Biochemist: The residue that stands out at this site is a tryptophan, its broad indole ring set in a loop of the target, a DUF192 domain-containing protein from a Gammaproteobacteria bacterium.

The target sequence is MTAVNYKKSMKITEINISGYIINAEVADSPASHLQGLMNRTKLPWSSGMLFVYPTPYRISLWMKNTPIPLSVAFINNNRQIIHITDMQPKTTTIHRSPTPAKYALEVNEGWYDKYHIKAGDTVRFIRKMQ

The starting minibinder is MSEEEKKKEREEFIKFLIEVLKELIKEGEFESAAVLLEMYLFELKYWFGVSDEKLEKIKKKIKEELKKQ

A model of the two together, with the target as the first chain:
């Protein structure tokens, strides 16, 4: 655990998908991308993390040192969900966007399923993005 | 951001990346370590404006550090 704690304040943005709100911490730097949700033992149901890249890219994520189960949506430059997958806690499996994505949104496992959110759905950023 | 601030942030990130890669290698996750290294070398290029020549030097330096386990 010793070396992965990168301390920077995170911006928060509101994200609307099909009328449901996620309040997401924004990871918009290489260090915040690498840190992600590491060492988080809980994540409120309506909270998440939005990974933002400067250009579309085959985003690669993992769950090393992340003790809670998550689902991720890979989102393209047109704010449409490309792919959603579940990620098992504390694994080093690389979860990669099947095509270039501009964003990835990590939420609690089951969140997307509960609200019937699927690939092709549009994501709307309500505040402080860009 | 000044060039000095940019350089400090880059160096801090590289140290952080090396620590994560060392953990992967210690756990025998060599393929995952290789994938992460290539991914974050790409980010060094975009976020910090690192030239391809400098990127190759950084890659070699990281690999040397990883052998010091």
């Amino acid at each position: 655990m010793t070396a992965v704690n990168y301390k920077k304040s995170m911006k928060i943005t509101e994200i609307n998908i099909s009328g449901y709100i996620i309040n997401a911490e924004v990871a918009d730097s290489p260090a915040s991308h690498l840190q992600g949700l590491m060492n988080r033992t809980k994540l409120p149901w309506s909270s998440g993390m939005l990974f933002v890249y400067p250009t579309p890219y085959r985003i690669s994520l993992w769950m090393k040192n992340t003790p809670i189960p998550l689902s991720v949506a890979f989102i393209n430059n047109n704010r449409q969900i490309i792919h959603i997958t579940d990620m098992q806690p504390k694994t080093t499996t690389i979860h990669r966007s099947p095509t270039p994505a501009k964003y990835a949104l990590e939420v609690n496992e089951g969140w997307y399923d509960k609200y019937h959110i699927k690939a092709g759905d549009t994501v709307r950023f309500i505040r402080k993005m860009q | 951001m000044s060039e000095e601030e940019k350089k400090k942030e880059r160096e801090e990130f590289i140290k952080f990346l090396i620590e994560v890669l060392k953990e992967l290698i210690k756990e025998g996750e060599f393929e995952s370590a290789a994938v992460l290294l290539e991914m974050y070398l790409f980010e060094l290029k975009y976020w910090f404006g690192v030239s391809d020549e400098k990127l190759e030097k950084i890659k070699k330096k990281i690999k040397e550090e990883l052998k010091k386990q």

How do they fit together?

Structural biologist: The starting binder has no reliable placement. All structures and binding effects here are calculated estimates that experiments would have to confirm. Each mutant changes the binder and is compared with the template, the best design so far.

Biochemist: What does E29M/M39Q do, in the binder's loop and second helix?

Structural biologist: Neither original residue has contacts we can trust. Predicted affinity is about the same, and the mutant also lacks a dependable pose, so the template stays.

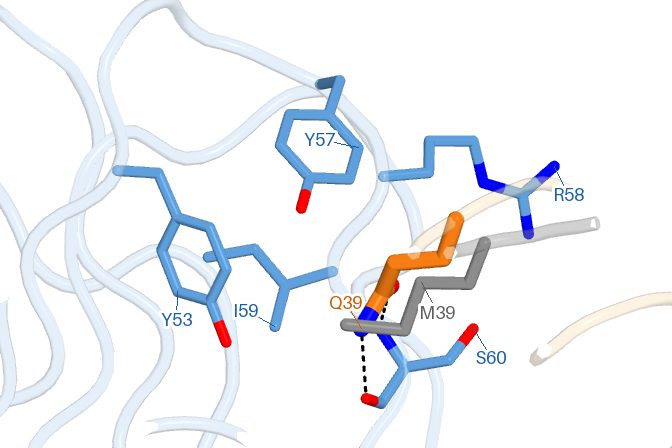
M39Q near target Y57 and S60, with the old side chain gray, the new one orange and target residues blue. Throughout, dashed lines are the polar contacts of just the one model drawn; the text follows the consensus of the predictions, so the two can differ.

Biochemist: And E12R/E29V, which reverses a charge in the first helix and removes one from the loop?

Structural biologist: Again there are no known contacts to lose. Predicted affinity is essentially unchanged and the placement remains uncertain, so neither change is kept.

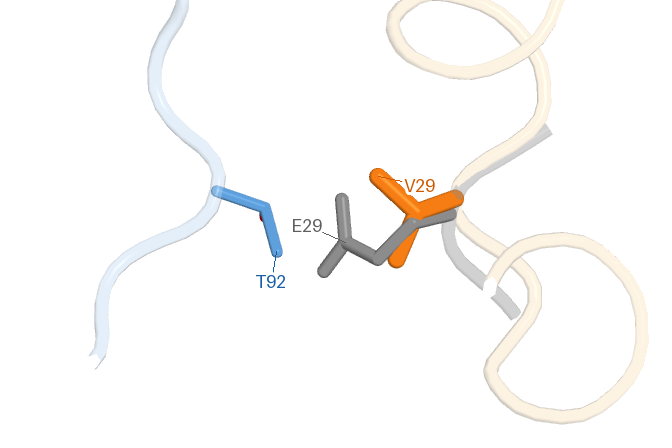
E29V near target T92.

Biochemist: F48Y adds just a hydroxyl to a second-helix residue with no established partner.

Structural biologist: It is expected to enhance affinity and becomes the template. A credible pose emerges, with Y48 against target P30. Aromatic rings pack well on proline, though that does not explain the hydroxyl's benefit.

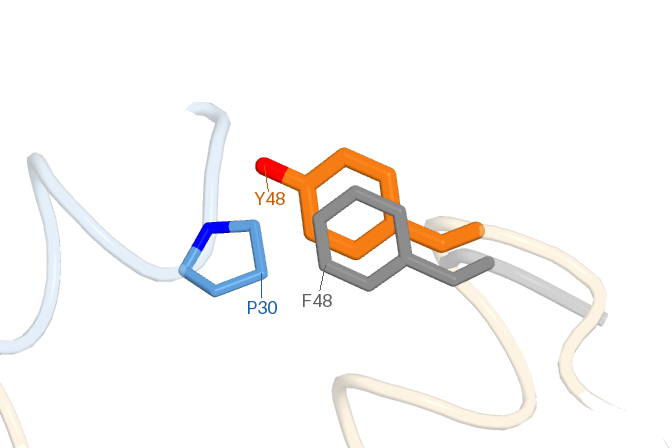
F48Y beside target P30.

Biochemist: What about L36Q/Y46H, in the same helix?

Structural biologist: L36 lies against target L34 and W62, while Y46 grazes target P54. The mutant is predicted to bind more tightly, and both changes carry forward. Q36 retains W62, H46 still grazes P54, and binder E23 gains a hydrogen bond to target N65. Either change could be responsible.

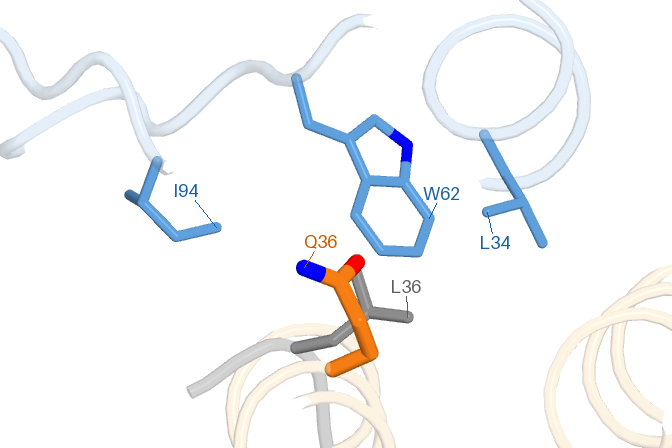
L36Q with target L34, W62 and I94.

Biochemist: F16V/Y40I replaces an aromatic residue in each helix.

Structural biologist: F16 rests on target L34 and Q35. Y40 touches target H33 and L34 and hydrogen-bonds to the L34 backbone. Predicted affinity is far lower, with no reliable pose, so the template stands. The smaller side chains may leave L34 poorly covered, and isoleucine cannot supply that side-chain hydrogen bond.

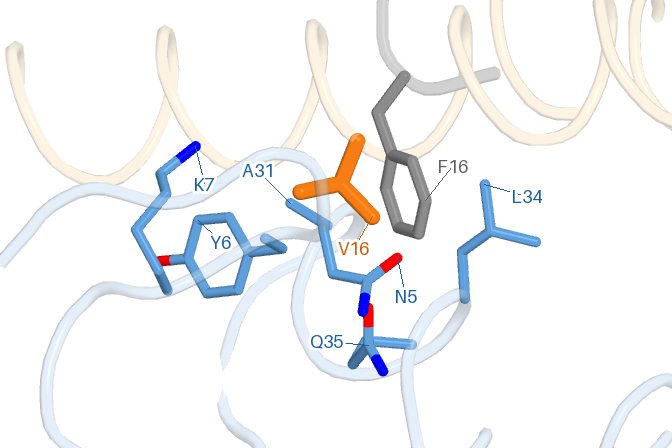
F16V, overlaid on the earlier pose, near target A31, L34 and Q35.

Biochemist: How does L24R fare, in the first helix?

Structural biologist: L24 nestles against target W62 and K64. The change is expected to reduce affinity sharply and is dropped. The pose becomes uncertain, plausibly because a positive charge replaces a hydrophobic contact right beside a lysine.

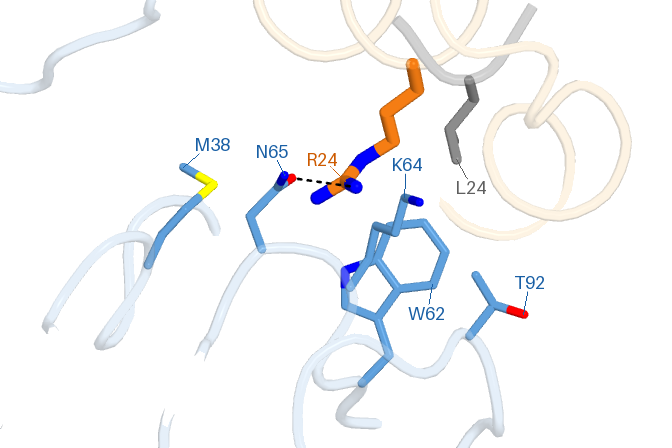
L24R near target W62, K64 and N65.

Biochemist: And F16Y/E27N?

Structural biologist: F16 contacts target L34 and Q35, and E27, also in the first helix, forms a salt bridge with target K64. This mutant is predicted to bind much more weakly and is discarded. No convincing pose remains. Losing the charge pair or putting a hydroxyl into hydrophobic packing could each account for it.

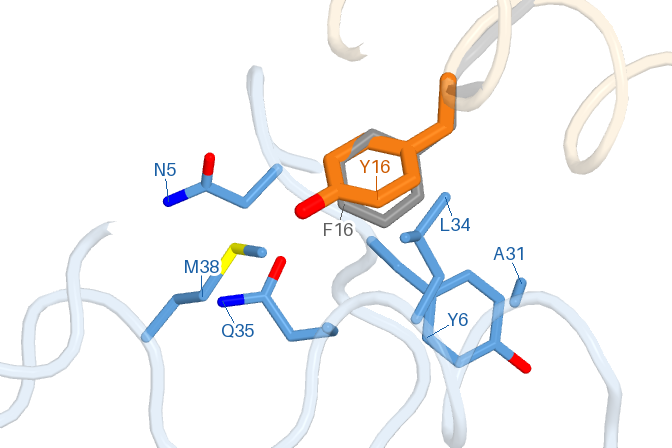
F16Y, overlaid on the earlier pose, near target A31, L34 and Q35.

Biochemist: F16L/W47F trims a side chain in each helix.

Structural biologist: F16 still sits on target L34 and Q35, while W47 spans target D28, S29, P30, Y53 and P54. Predicted affinity is higher, making this the template. L16 touches target V4 and L34, and F47 keeps S29 and P30. Binder M39 and F42 reach target Y57 and T55 respectively, although E23 and E43 lose hydrogen bonds. Smaller hydrophobic groups may let the helices settle differently, but I cannot divide the credit.

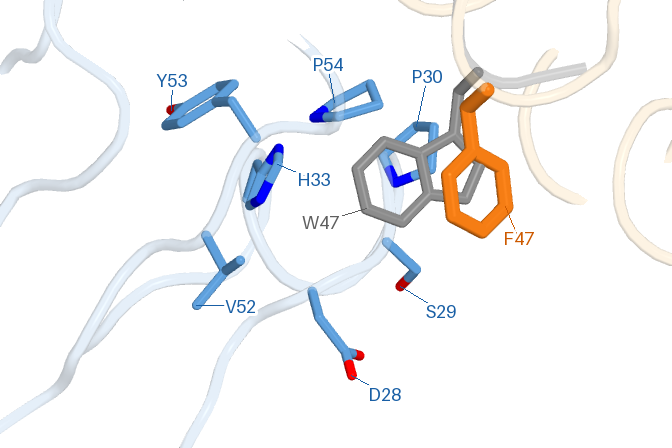
W47F with target S29, P30, Y53 and P54.

Biochemist: What happens with M39L?

Structural biologist: M39 leans on target Y57 and S60. Leucine is expected to enhance affinity and is retained. It touches only S60, but binder F47 adds target D28 and H33, and E23 regains its bond to target N65. Some contacts go, so the benefit may lie in how the whole helix sits.

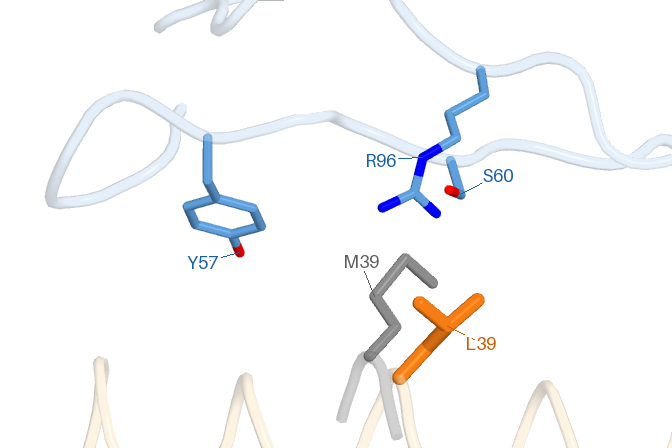
M39L near target Y57 and S60.

Biochemist: E23K/E43F removes an acid from each helix.

Structural biologist: E23 pairs with target K64 and hydrogen-bonds to target N65. E43 touches target P30 and H33, hydrogen-bonding to the histidine. The mutant is predicted to bind more weakly and is set aside. K23 finds no lasting partner. F43 adds target Y53 and P54, but the binder shifts, pulling L17 and V20 off target L34. Repulsion from K64 or the ring's bulk might be the cause.

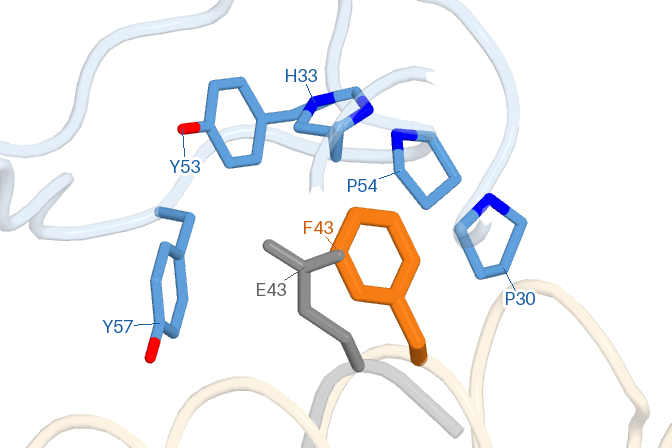
E43F with target P30, H33, Y53 and P54.

Biochemist: And F13V/F47Y?

Structural biologist: F13, in the first helix, covers target P30, A31 and L34. F47 stretches across target D28, S29, P30, H33, Y53 and P54. Predicted affinity is lower, so both phenylalanines stay. V13 keeps its partners, but Y47 holds only S29 and P30, and the binder moves. Either change may disturb the fit around P30.

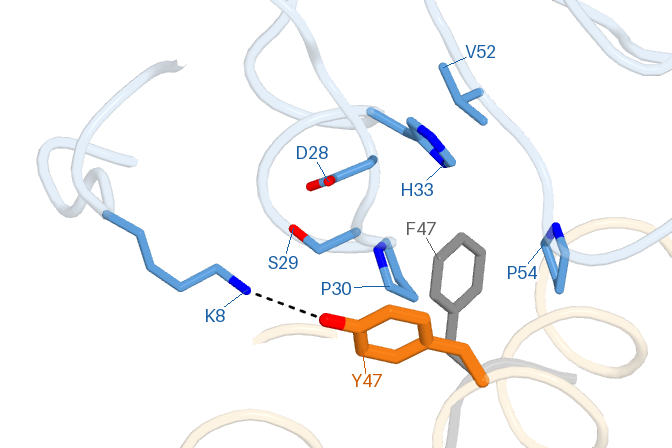
F47Y near target S29, P30, H33 and P54.

Biochemist: S32N/V35M enlarges neighbors in the second helix.

Structural biologist: S32 only brushes target T92, and V35 target I94. The pair is expected to reduce affinity and is not kept. N32 touches target W62 and hydrogen-bonds to the T92 backbone, and M35 packs against I94. However, binder L39 loses target S60, and F47 loses target H33 and P54. Local gains seem to cost packing farther along.

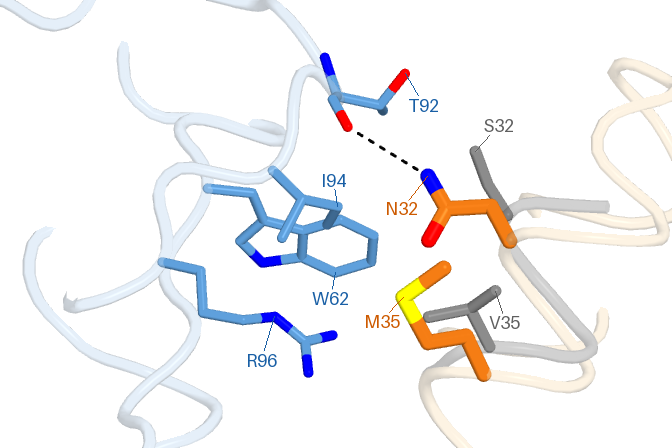
S32N/V35M with target W62, T92 and I94.

Biochemist: What about V35E alone?

Structural biologist: From the same light contact with target I94, predicted affinity falls, and valine stays. E35 is hardly more engaged, and binder L39 again loses target S60. A carboxylate probably makes a poor neighbor for isoleucine.

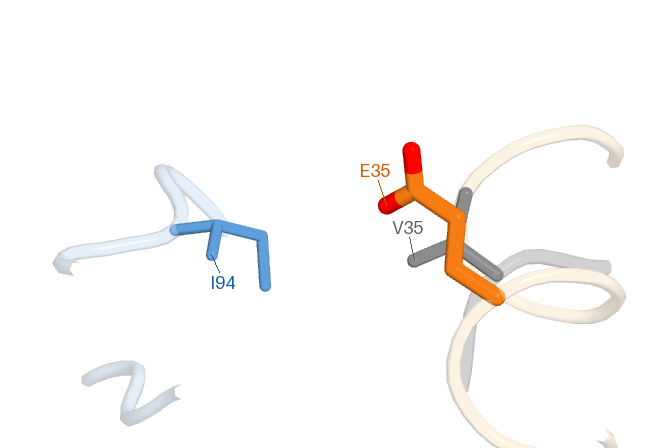
V35E beside target I94.

Biochemist: Y48F takes the hydroxyl off again.

Structural biologist: Y48 lies on target P30. The reversion is predicted to bind far more weakly, so tyrosine remains. F48 still touches P30, but binder F13, L17 and V20 lose target A31, L34 and K64 respectively. The hydroxyl may help position the helices, though no hydrogen bond to the target explains it.

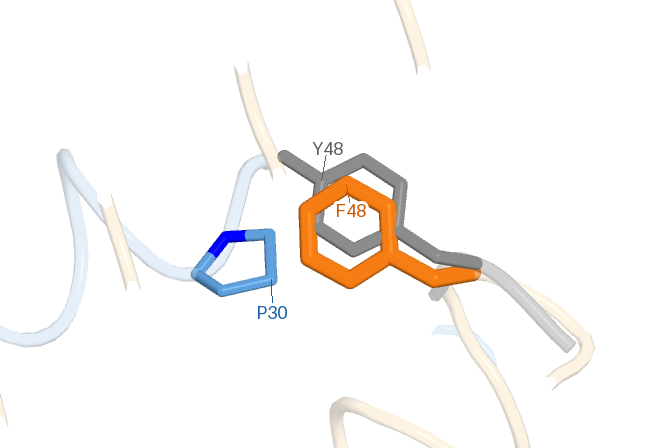
Y48F beside target P30.

Biochemist: What does L17Y do in the first helix?

Structural biologist: L17 meets target L34. Predicted affinity is much lower with tyrosine, which is dropped. Y17 keeps that contact, but binder F13 loses it, and E23 loses its bond to target N65. The larger ring probably crowds its neighbors.

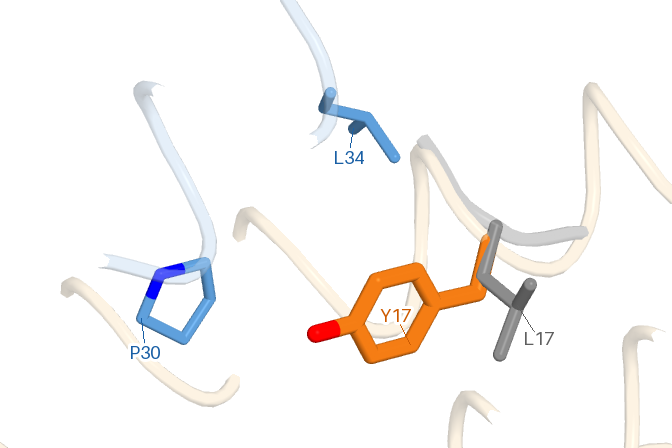
L17Y near target P30 and L34, with the old binder overlaid on the new pose.

Biochemist: F42D swaps a ring for an acid in the second helix.

Structural biologist: F42 packs against target Y57. The mutant is predicted to bind more tightly and becomes the template. D42 hydrogen-bonds to Y57, and binder Y40 gains packing and a hydrogen bond with target W62. These apparently outweigh contacts lost by binder V20 and E23.

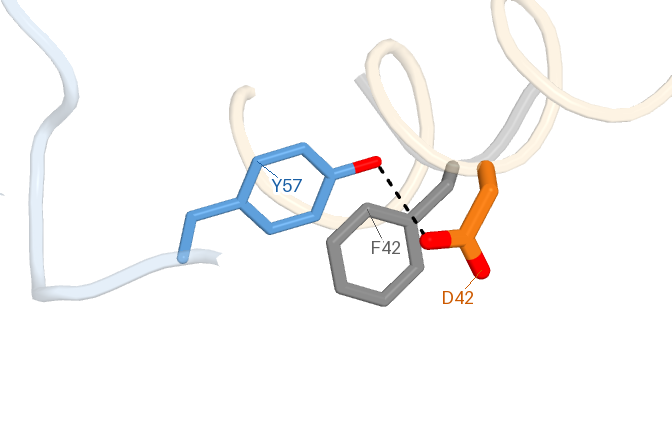
F42D beside target Y57.

Biochemist: And F13M?

Structural biologist: F13 covers target P30, A31 and L34. Methionine is expected to reduce affinity greatly, so the template holds. M13 misses L34, and binder Y40 loses its hold on target W62. A flexible chain seems unable to replace the broad, rigid ring.

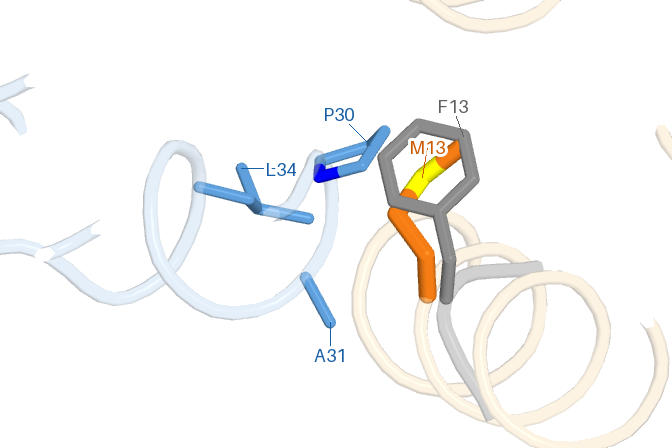
F13M with target P30, A31 and L34.

Biochemist: What about R10I/E43L?

Structural biologist: R10, in the first helix, has no persistent target contact. E43 touches and hydrogen-bonds to target H33 and Y53, while its backbone bonds to target Y57. Predicted affinity is higher, and both changes are kept. L43 preserves the backbone bond and packs among target P30, H33, Y53 and Y57. Binder E12 and L16 gain target Y6 and V4 respectively. Leucine plausibly suits this ring-lined patch, but I10 could contribute indirectly despite having no steady partner.

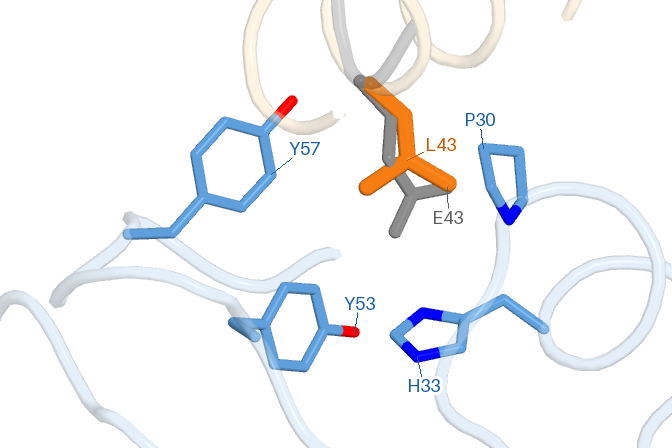
E43L among target P30, H33, Y53 and Y57.

Biochemist: Which design comes out best overall?

Structural biologist: That last mutant, carrying R10I/F16L/L36Q/M39L/F42D/E43L/Y46H/W47F/F48Y. It has a confidently modelled interface and far higher predicted affinity than the start.

Its sequence is MSEEEKKKEIEEFIKLLIEVLKELIKEGEFESAAVQLELYLDLLKHFYGVSDEKLEKIKKKIKEELKKQ

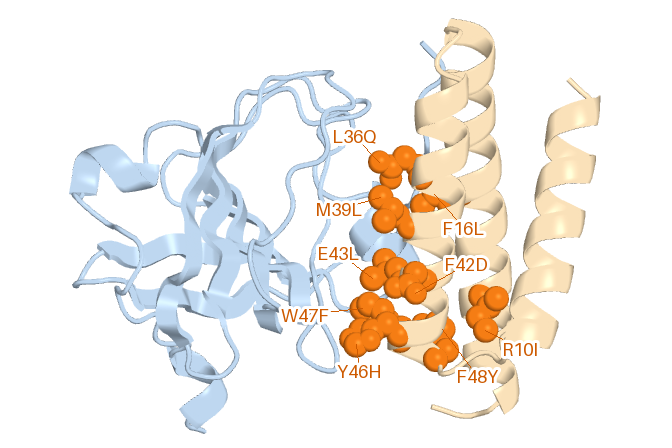
The final complex, with the target pale blue, the binder pale orange and side chains that differ from the start as orange spheres.

Biochemist: So what does this target want from a binder?

Structural biologist: The predictions favor closely fitted hydrophobic side chains around target P30 and L34: an aromatic ring at binder position 13, leucines at 16, 17 and 43, phenylalanine at 47 and tyrosine at 48. Target W62 is covered by binder V20, L24, Q36 and Y40, the last also hydrogen-bonding to it.

Around that packing, they favor acids at binder positions 23 and 27 facing target K64, and hydrogen-bonding groups, with binder D42 meeting target Y57 and binder H46 meeting target T55. Support for several of these comes only from paired changes or modelled contacts.

They disfavor positive charge near target K64, a bulky ring at binder position 17, an acid at 35, and losing the ring at 13 or the hydroxyl at 48. Extra local contacts are a poor bargain when they loosen the packing elsewhere.